A lysine flanked by aromatic residues sits in a loop of the target, a bacterial cold shock protein of the CspA family. The binder facing it is a nanobody.

Target sequence: MAQTGAVKFFNYEKGYGFIEPDDGSPDIFVHVSALQAARIPELKDKQKVSFDTEPDRHGKGPKAINITTID

Starting nanobody: EVQLVESGGGVVQPGGSLRLSCAASGFTFDLLVVYWYRQAAGIERELIARILYNGRTEYVDSVKGRFTISRDNSENTMYLQMNSLRAEDTGLYYCAKDDIWSSTPNPPLIWGQGTLVTVSS

In silico complex, binder last:
Amino acid sequence: MAQTGAVKFFNYEKGYGFIEPDDGSPDIFVHVSALQAARIPELKDKQKVSFDTEPDRHGKGPKAINITTID
Amino acid sequence: EVQLVESGGGVVQPGGSLRLSCAASGFTFDLLVVYWYRQAAGIERELIARILYNGRTEYVDSVKGRFTISRDNSENTMYLQMNSLRAEDTGLYYCAKDDIWSSTPNPPLIWGQGTLVTVSS
């Protein structure tokens, strides 16, 4: 089920960032590989997005996939 | 539980070589930035090398050309190959990573316990 939120930050040097979900749930990890897969060249702070989540192999929490920007 | 464990330190003569290892558990190294720091007695830890999410490596000038950082994602291990060692390379060597789940642009680091390198004749 897709969720919506706003980009908290994206650190291009380190290749990751976080999304703040609109529903107030915990921040969602986003890796640059998910942006590349969605053909999104950049995410700016506060950019509204739609996304799905899946388990992350880093072990702490879900990560964003299927990211779409919302204007 | 996220852990980093360094190994491979020891005593070596000037001009010698060592390879340090950093084994990770509780997370995978792939697609993350990982760092090597060192600390000589009485001074603050200094960053000496990092490997970026895309595999690009960066070094401070004092080790450039002598040290090579790498990682082996199949072994979940990062390495520091140290060649042409000098007395000033003596110190405690740490691997580190960002504590990404702090959800901040400049997260604190998660550190290993360190491995001692002594370069002496």
């Amino acid at each position: 089920m897709a969720q919506t939120g706003a980009v908290k930050f994206f650190n291009y040097e380190k290749g990751y960032g976080f999304i703040e979900p609109d529903d107030g749930s915990p921040d969602i990890f986003v890796h640059v590989s998910a942006l590349q897969a969605a053909r999104i060249p950049e995410l700016k702070d506060k950019q509204k997005v739609s996304f799905d989540t899946e388990p992350d192999r880093h072990g702490k929490g879900p990560k964003a996939i299927n990211i779409t920007t919302i204007d | 539980e996220v852990q980093l464990v360094e190994s491979g330190g020891g005593v070596v003569q000037p001009g010698g070589s060592l390879r340090l290892s950093c084994a990770a558990s509780g997370f995978t190294f792939d697609l993350l930035v990982v760092y090597w720091y060192r600390q000589a007695a009485g001074i603050e830890r200094e960053l000496i090398a990092r490997i970026l999410y895309n595999g690009r490596t960066e070094y401070v000038d004092s080790v450039k050309g002598r040290f090579t950082i790498s990682r082996d994602n199949s072994e979940n291990t990062m390495y520091l190959q140290m060649n042409s060692l000098r007395a000033e390379d003596t110190g405690l060597y740490y691997c580190a990573k960002d504590d990404i789940w702090s959800s901040t642009p400049n997260p604190p680091l998660i550190w290993g316990q360190g491995t001692l390198v002594t370069v002496s004749s």

All structures and outcomes here come from computational prediction, and none has been tested experimentally. Numbering runs sequentially along each chain, without an antibody scheme. Mutations are always in the binder, and each variant is compared with the baseline, the best design so far.

## Variant 1

Problem: In CDR3, S103 lies against target F18 and D27, its backbone hydrogen bonding to K8, while P107 grazes target K14 and Y16. What do S103Y and P107S do?

Solution: The variant ranks lower and has no reliable pose. Tyrosine's bulk or the loss of proline's rigidity could be responsible.

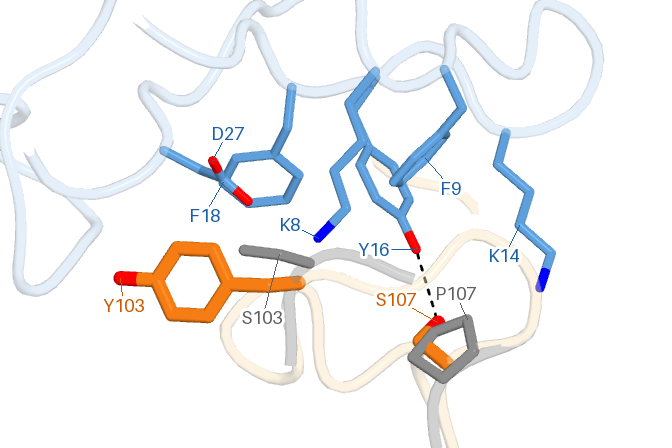
S103Y and P107S near target K8, K14, Y16, F18 and D27, with old side chains gray, new ones orange and target residues blue. Only one of the repeated predictions is pictured each time, with dashes for its possible hydrogen bonds; the text follows the consensus of the predictions, so the two can differ.

## Variant 2

Problem: In CDR1, F27 rests on target H58, and D30 has no lasting contact. How do F27N and D30Q fare?

Solution: The ranking hardly moves. N27 only brushes target H58 through K60, and binder L31 loses its hydrogen bond to target H31. Q30 now meets H58, which may compensate.

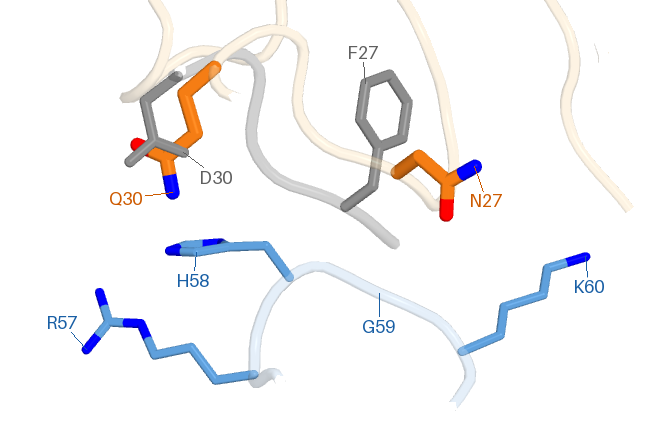
F27N and D30Q beside target H58, G59 and K60.

## Variant 3

Problem: P105 in CDR3 sits on target F9 and hydrogen bonds through its backbone to N11. What follows from P105W?

Solution: It ties with the baseline. W105 covers F9 and N11 without that bond, while binder S103 gains a hydrogen bond to target K8. This spot seems to accept either ring.

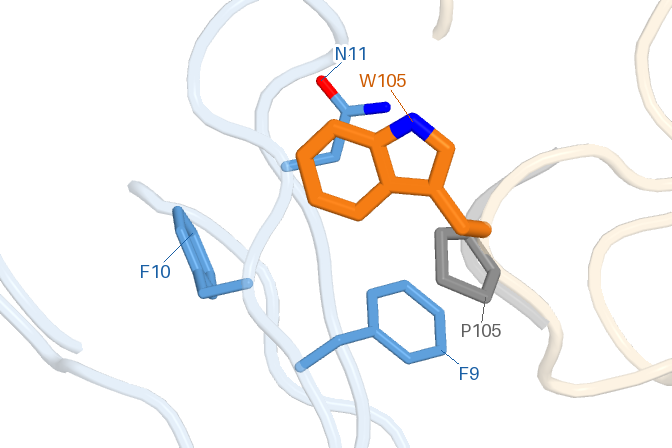
P105W with target F9, F10 and N11.

## Variant 4

Problem: In CDR1, L31 meets target H31 through packing and a backbone hydrogen bond, and V33 touches target K14. Do L31Y and V33I change the ranking?

Solution: Not appreciably. Y31 keeps both interactions, reaches target F29 and H58, and hydrogen bonds to D56, while I33 stays on K14. A wider footprint brings no predicted advantage here.

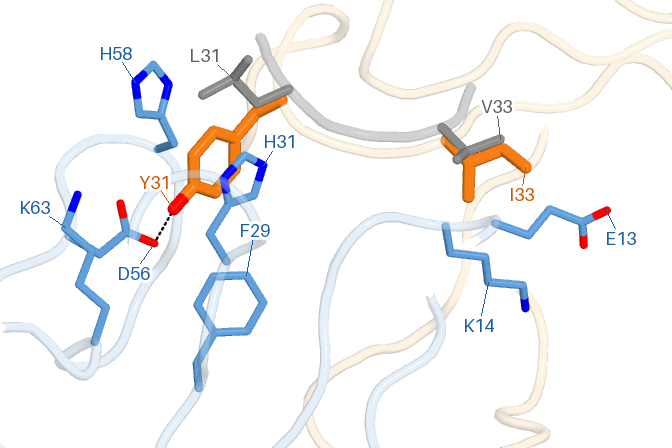
L31Y and V33I among target K14, F29, H31, D56 and H58.

## Variant 5

Problem: Binder F27 leans on target H58, and S103 contacts target K8, F18 and D27. What happens with F27H and S103K?

Solution: The pair comes out ahead in the prediction and becomes the baseline. H27 lies along target G59 and K60, hydrogen bonding to the G59 backbone. K103 keeps F18 and D27 but not the K8 bond. Elsewhere, binder Y35 and P107 engage target K14, and binder T104 bonds to target Y16. A polar ring may suit the exposed loop backbone, and lysine the area near acidic D27, but neither effect is isolated.

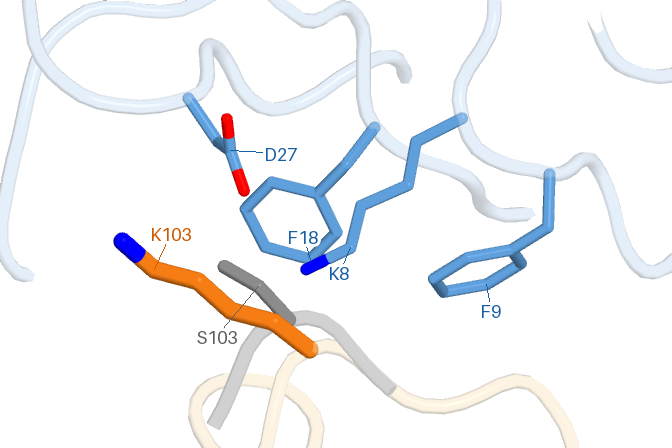
S103K beside target K8, F9, F18 and D27.

## Variant 6

Problem: Target K14 hydrogen bonds to Y35 in CDR1 and forms a salt bridge with D98 in CDR3. Where do Y35F and D98G leave the design?

Solution: It underperforms in silico. Neither new residue holds a contact, and binder L31 leaves target H31. Binder N106 picks up a hydrogen bond to K14, apparently too little to replace the hydroxyl and the negative charge.

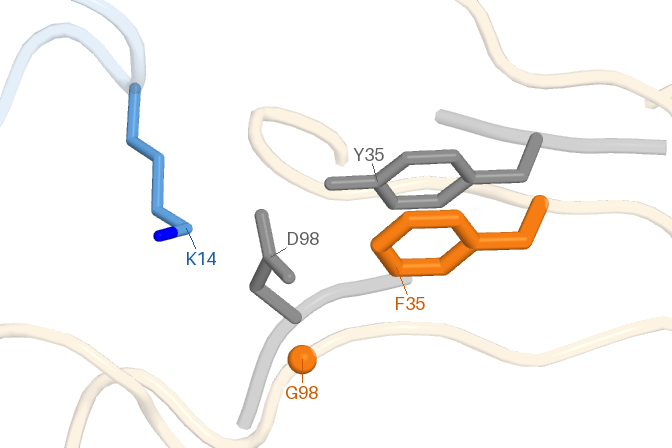
D98G and Y35F around target K14.

## Variant 7

Problem: Binder L31 contacts target H31, and P107 rests against target K14. What is the effect of L31S with P107V?

Solution: This is a far poorer predicted binder, with no dependable placement on the target. Losing proline may loosen CDR3, though the shorter side chain at 31 could contribute.

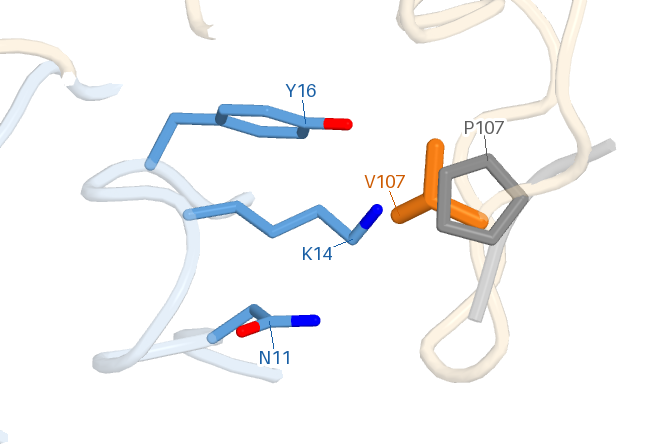
P107V near target N11, K14 and Y16.

## Variant 8

Problem: I100 in CDR3 nestles against target Y16 and F29. How does I100L compare?

Solution: The two rank about equally. Leucine touches the same rings, suggesting that either aliphatic shape fits. Binder L31 releases target H31, while binder F29 gains a backbone bond with target H58.

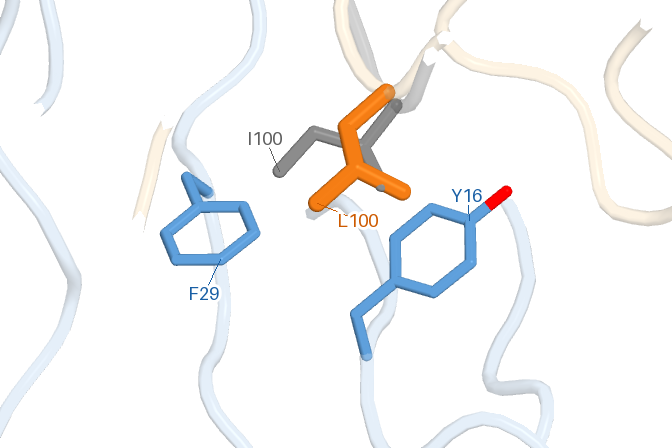
I100L against target Y16 and F29.

## Variant 9

Problem: T28 in CDR1 shares a backbone hydrogen bond with target H58, and R50 in CDR2 forms a salt bridge with target E13. What comes of T28K and R50L?

Solution: The prediction is essentially unchanged. K28 touches H58 without the bond, and L50 makes no stable contact. The E13 salt bridge appears dispensable, at least in this pairing.

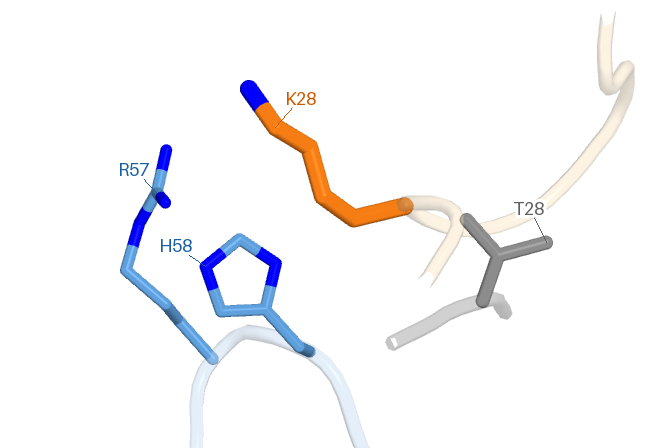
T28K near target R57 and H58, with the old binder overlaid on the new pose.

## Variant 10

Problem: Binder H27 bonds to target G59 and touches K60, while K103 lies on target F18 and D27. How do H27M and K103F perform?

Solution: They come out behind in the prediction. M27 only skims target H58 and G59, whereas F103 retains lysine's partners. The missing hydrogen bond, the added ring or both may be the cause.

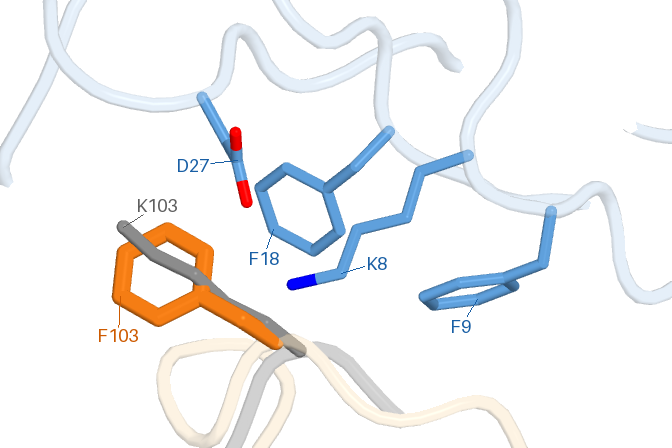
K103F with target K8, F9, F18 and D27.

## Variant 11

Problem: The backbone of binder T28 pairs with that of target H58. Does T28S make a difference?

Solution: The variant stays level with the baseline. S28 lies against H58 without the hydrogen bond, so neither that bond nor threonine's methyl group seems essential.

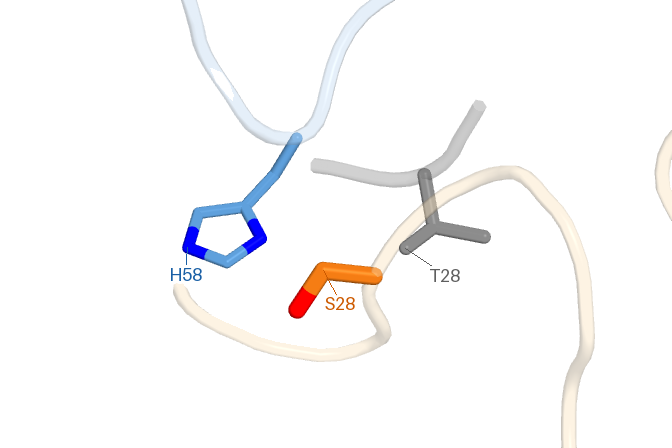
T28S beside target H58.

## Variant 12

Problem: Binder T28 bonds to target H58, and D98 pairs its charge with target K14. What about T28N with D98T?

Solution: The design ranks far lower, and its pose is too uncertain to read. Since other substitutions at 28 are tolerated, the lost charge at 98 is the likelier cause.

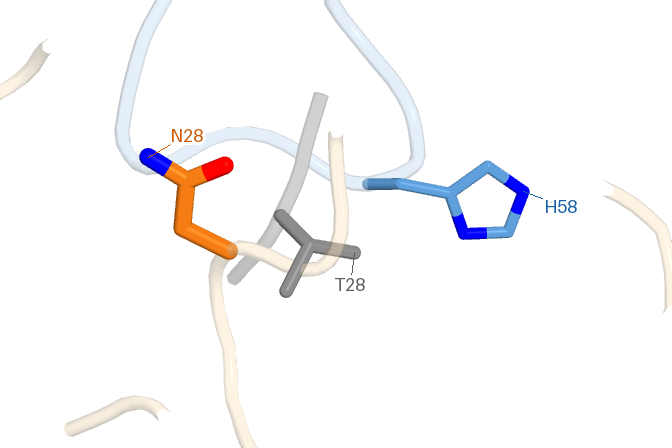
T28N next to target H58.

## Variant 13

Problem: Binder I100 touches the rings of target Y16 and F29. What does I100R do?

Solution: Arginine makes a poorer predicted binder. It keeps both rings and adds a salt bridge to target D56 and a hydrogen bond to the H58 backbone. However, binder L31 loses target H31, and binder Y53 loses target K14. Those losses also accompany I100L, so the cost may instead lie in partly burying a charge.

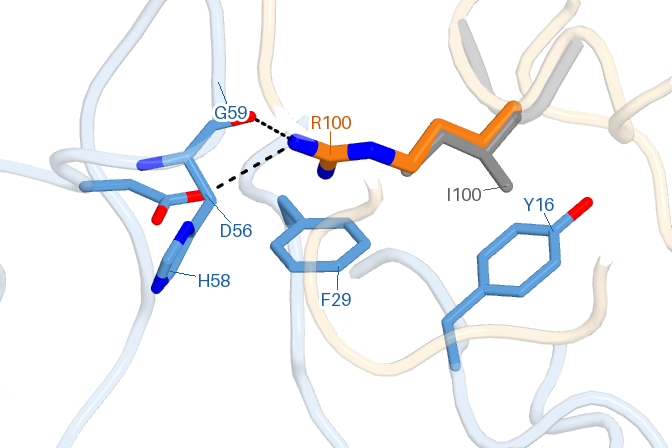
I100R among target Y16, F29, D56 and H58.

## Variant 14

Problem: Binder P107 sits against target K14. How does P107L fare alone?

Solution: It underperforms heavily in silico, leaving no trustworthy pose. Every replacement tried here accompanies a decline, which suggests that proline's constrained backbone helps hold CDR3 in shape.

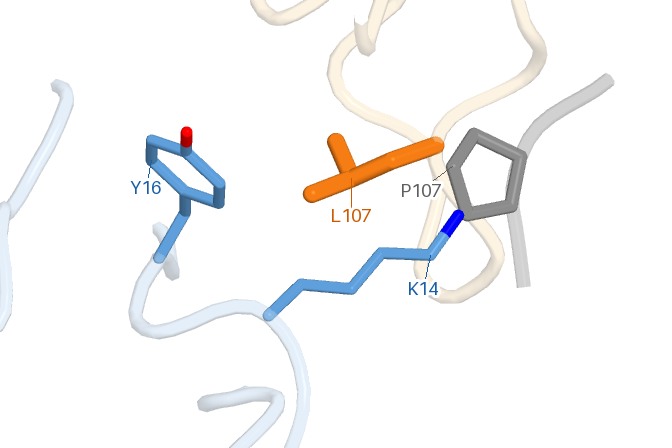
P107L near target K14 and Y16.

## Variant 15

Problem: Y53 in CDR2 covers target K14, G15 and V32, and binder D98 forms its salt bridge with K14. What results from Y53R and D98S?

Solution: The variant falls far behind in the prediction and cannot be placed with confidence. Removing an acid while adding a positive charge near K14 is plausibly unfavorable, though each mutation's share is unknown.

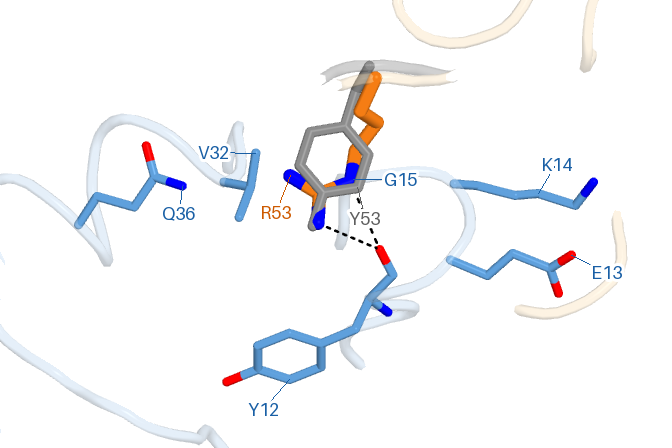
Y53R with target E13, K14, G15 and V32.

## Variant 16

Problem: V33 in CDR1 touches target K14, and T104 in CDR3 hydrogen bonds through its backbone to target Y16. Where do V33N and T104V rank?

Solution: They rank higher, and both enter the baseline. N33 hydrogen bonds to the backbone of target E13, binder Y53 bonds to that of target Y12, and V104 keeps the Y16 bond. Polar pairing with this loop may explain the gain, but valine could also contribute.

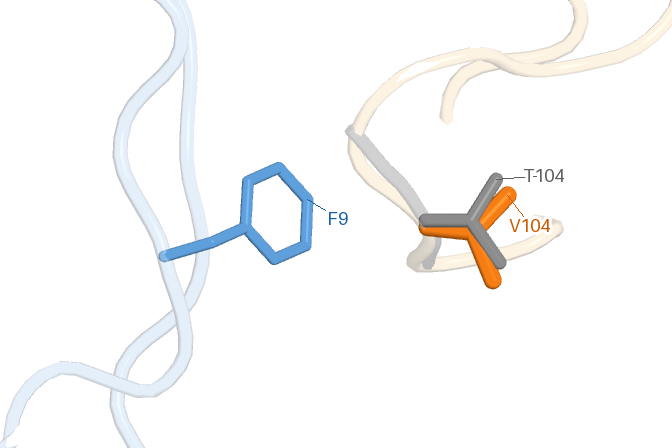
T104V beside target F9.

## Variant 17

Problem: Binder K103 now rests on target F18, with a backbone hydrogen bond to K8. What is the outcome of K103W?

Solution: A much poorer predicted binder results. W103 touches target F18 and D27 but lacks the K8 bond. Variant 5 advances without that bond, so aromatic bulk is the likelier problem, consistent with the tyrosine and phenylalanine variants.

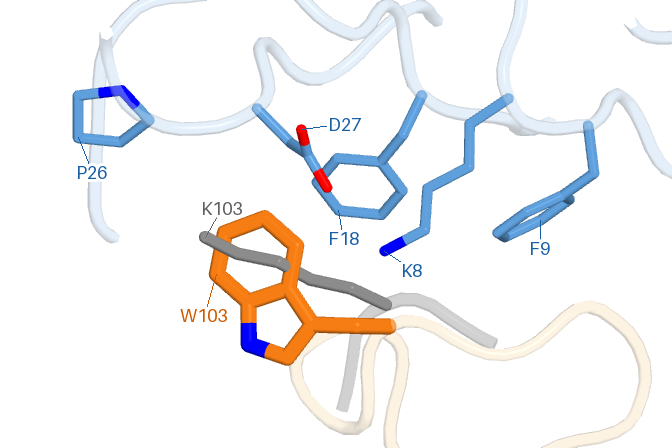
K103W among target K8, F9, F18 and D27.

## Variant 18

Problem: V34 in CDR1 has no persistent contact with the target. Does V34M matter?

Solution: It outperforms the baseline in silico and is kept. M34 also stays off the target, while binder L32 gains target H31, and binder T28 and W101 lose packing with target H58 and G61, respectively. Direct contacts do not explain the gain, although methionine may reposition CDR1 from within.

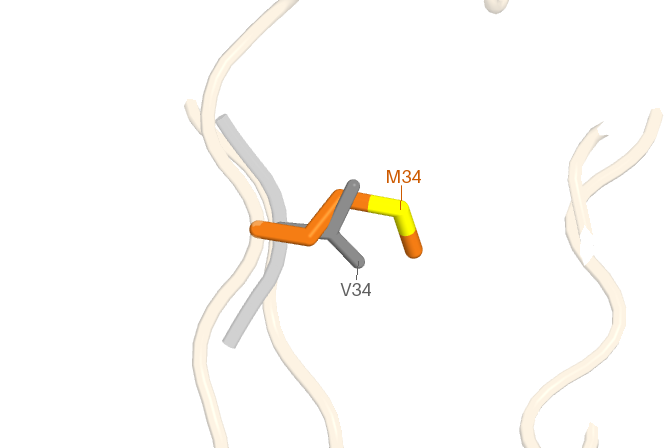
V34M, with no target residue near enough to draw.

## What the target wants

Variant 18 is the best overall, carrying F27H, V33N, V34M, S103K and T104V. It ranks far higher than the start, and its interface is predicted with moderate confidence.

Final nanobody: EVQLVESGGGVVQPGGSLRLSCAASGHTFDLLNMYWYRQAAGIERELIARILYNGRTEYVDSVKGRFTISRDNSENTMYLQMNSLRAEDTGLYYCAKDDIWSKVPNPPLIWGQGTLVTVSS

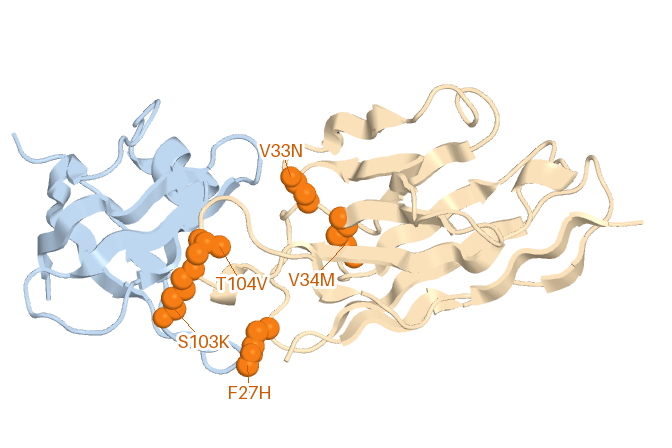
The final complex, with the target pale blue, the binder pale orange and side chains that differ from the start as orange spheres.

The predictions favor surrounding target K14 with an acid at binder position 98, tyrosines at 35 and 53, and proline at 107. Of these, only the proline is tested alone, but every variant lacking D98 ranks lower. Across the target's aromatic strands, they favor nonpolar CDR3 side chains: isoleucine or leucine at 100 against target Y16 and F29, and proline or tryptophan at 105 against target F9. Binder W101 covers target F18 and F29, though it is never varied.

In CDR1, the favored design has histidine at 27 beside target G59 and K60, asparagine at 33 bonding to the target backbone, and methionine at 34 away from direct contact. Binder H27 and N33 arrive together with K103 and V104, respectively, so their individual value is uncertain.

The predictions argue against aromatic rings at binder position 103, where flexible lysine is preferred, and against arginine at 100 or replacing D98 or P107. Extra contacts alone do not ensure a better predicted binder.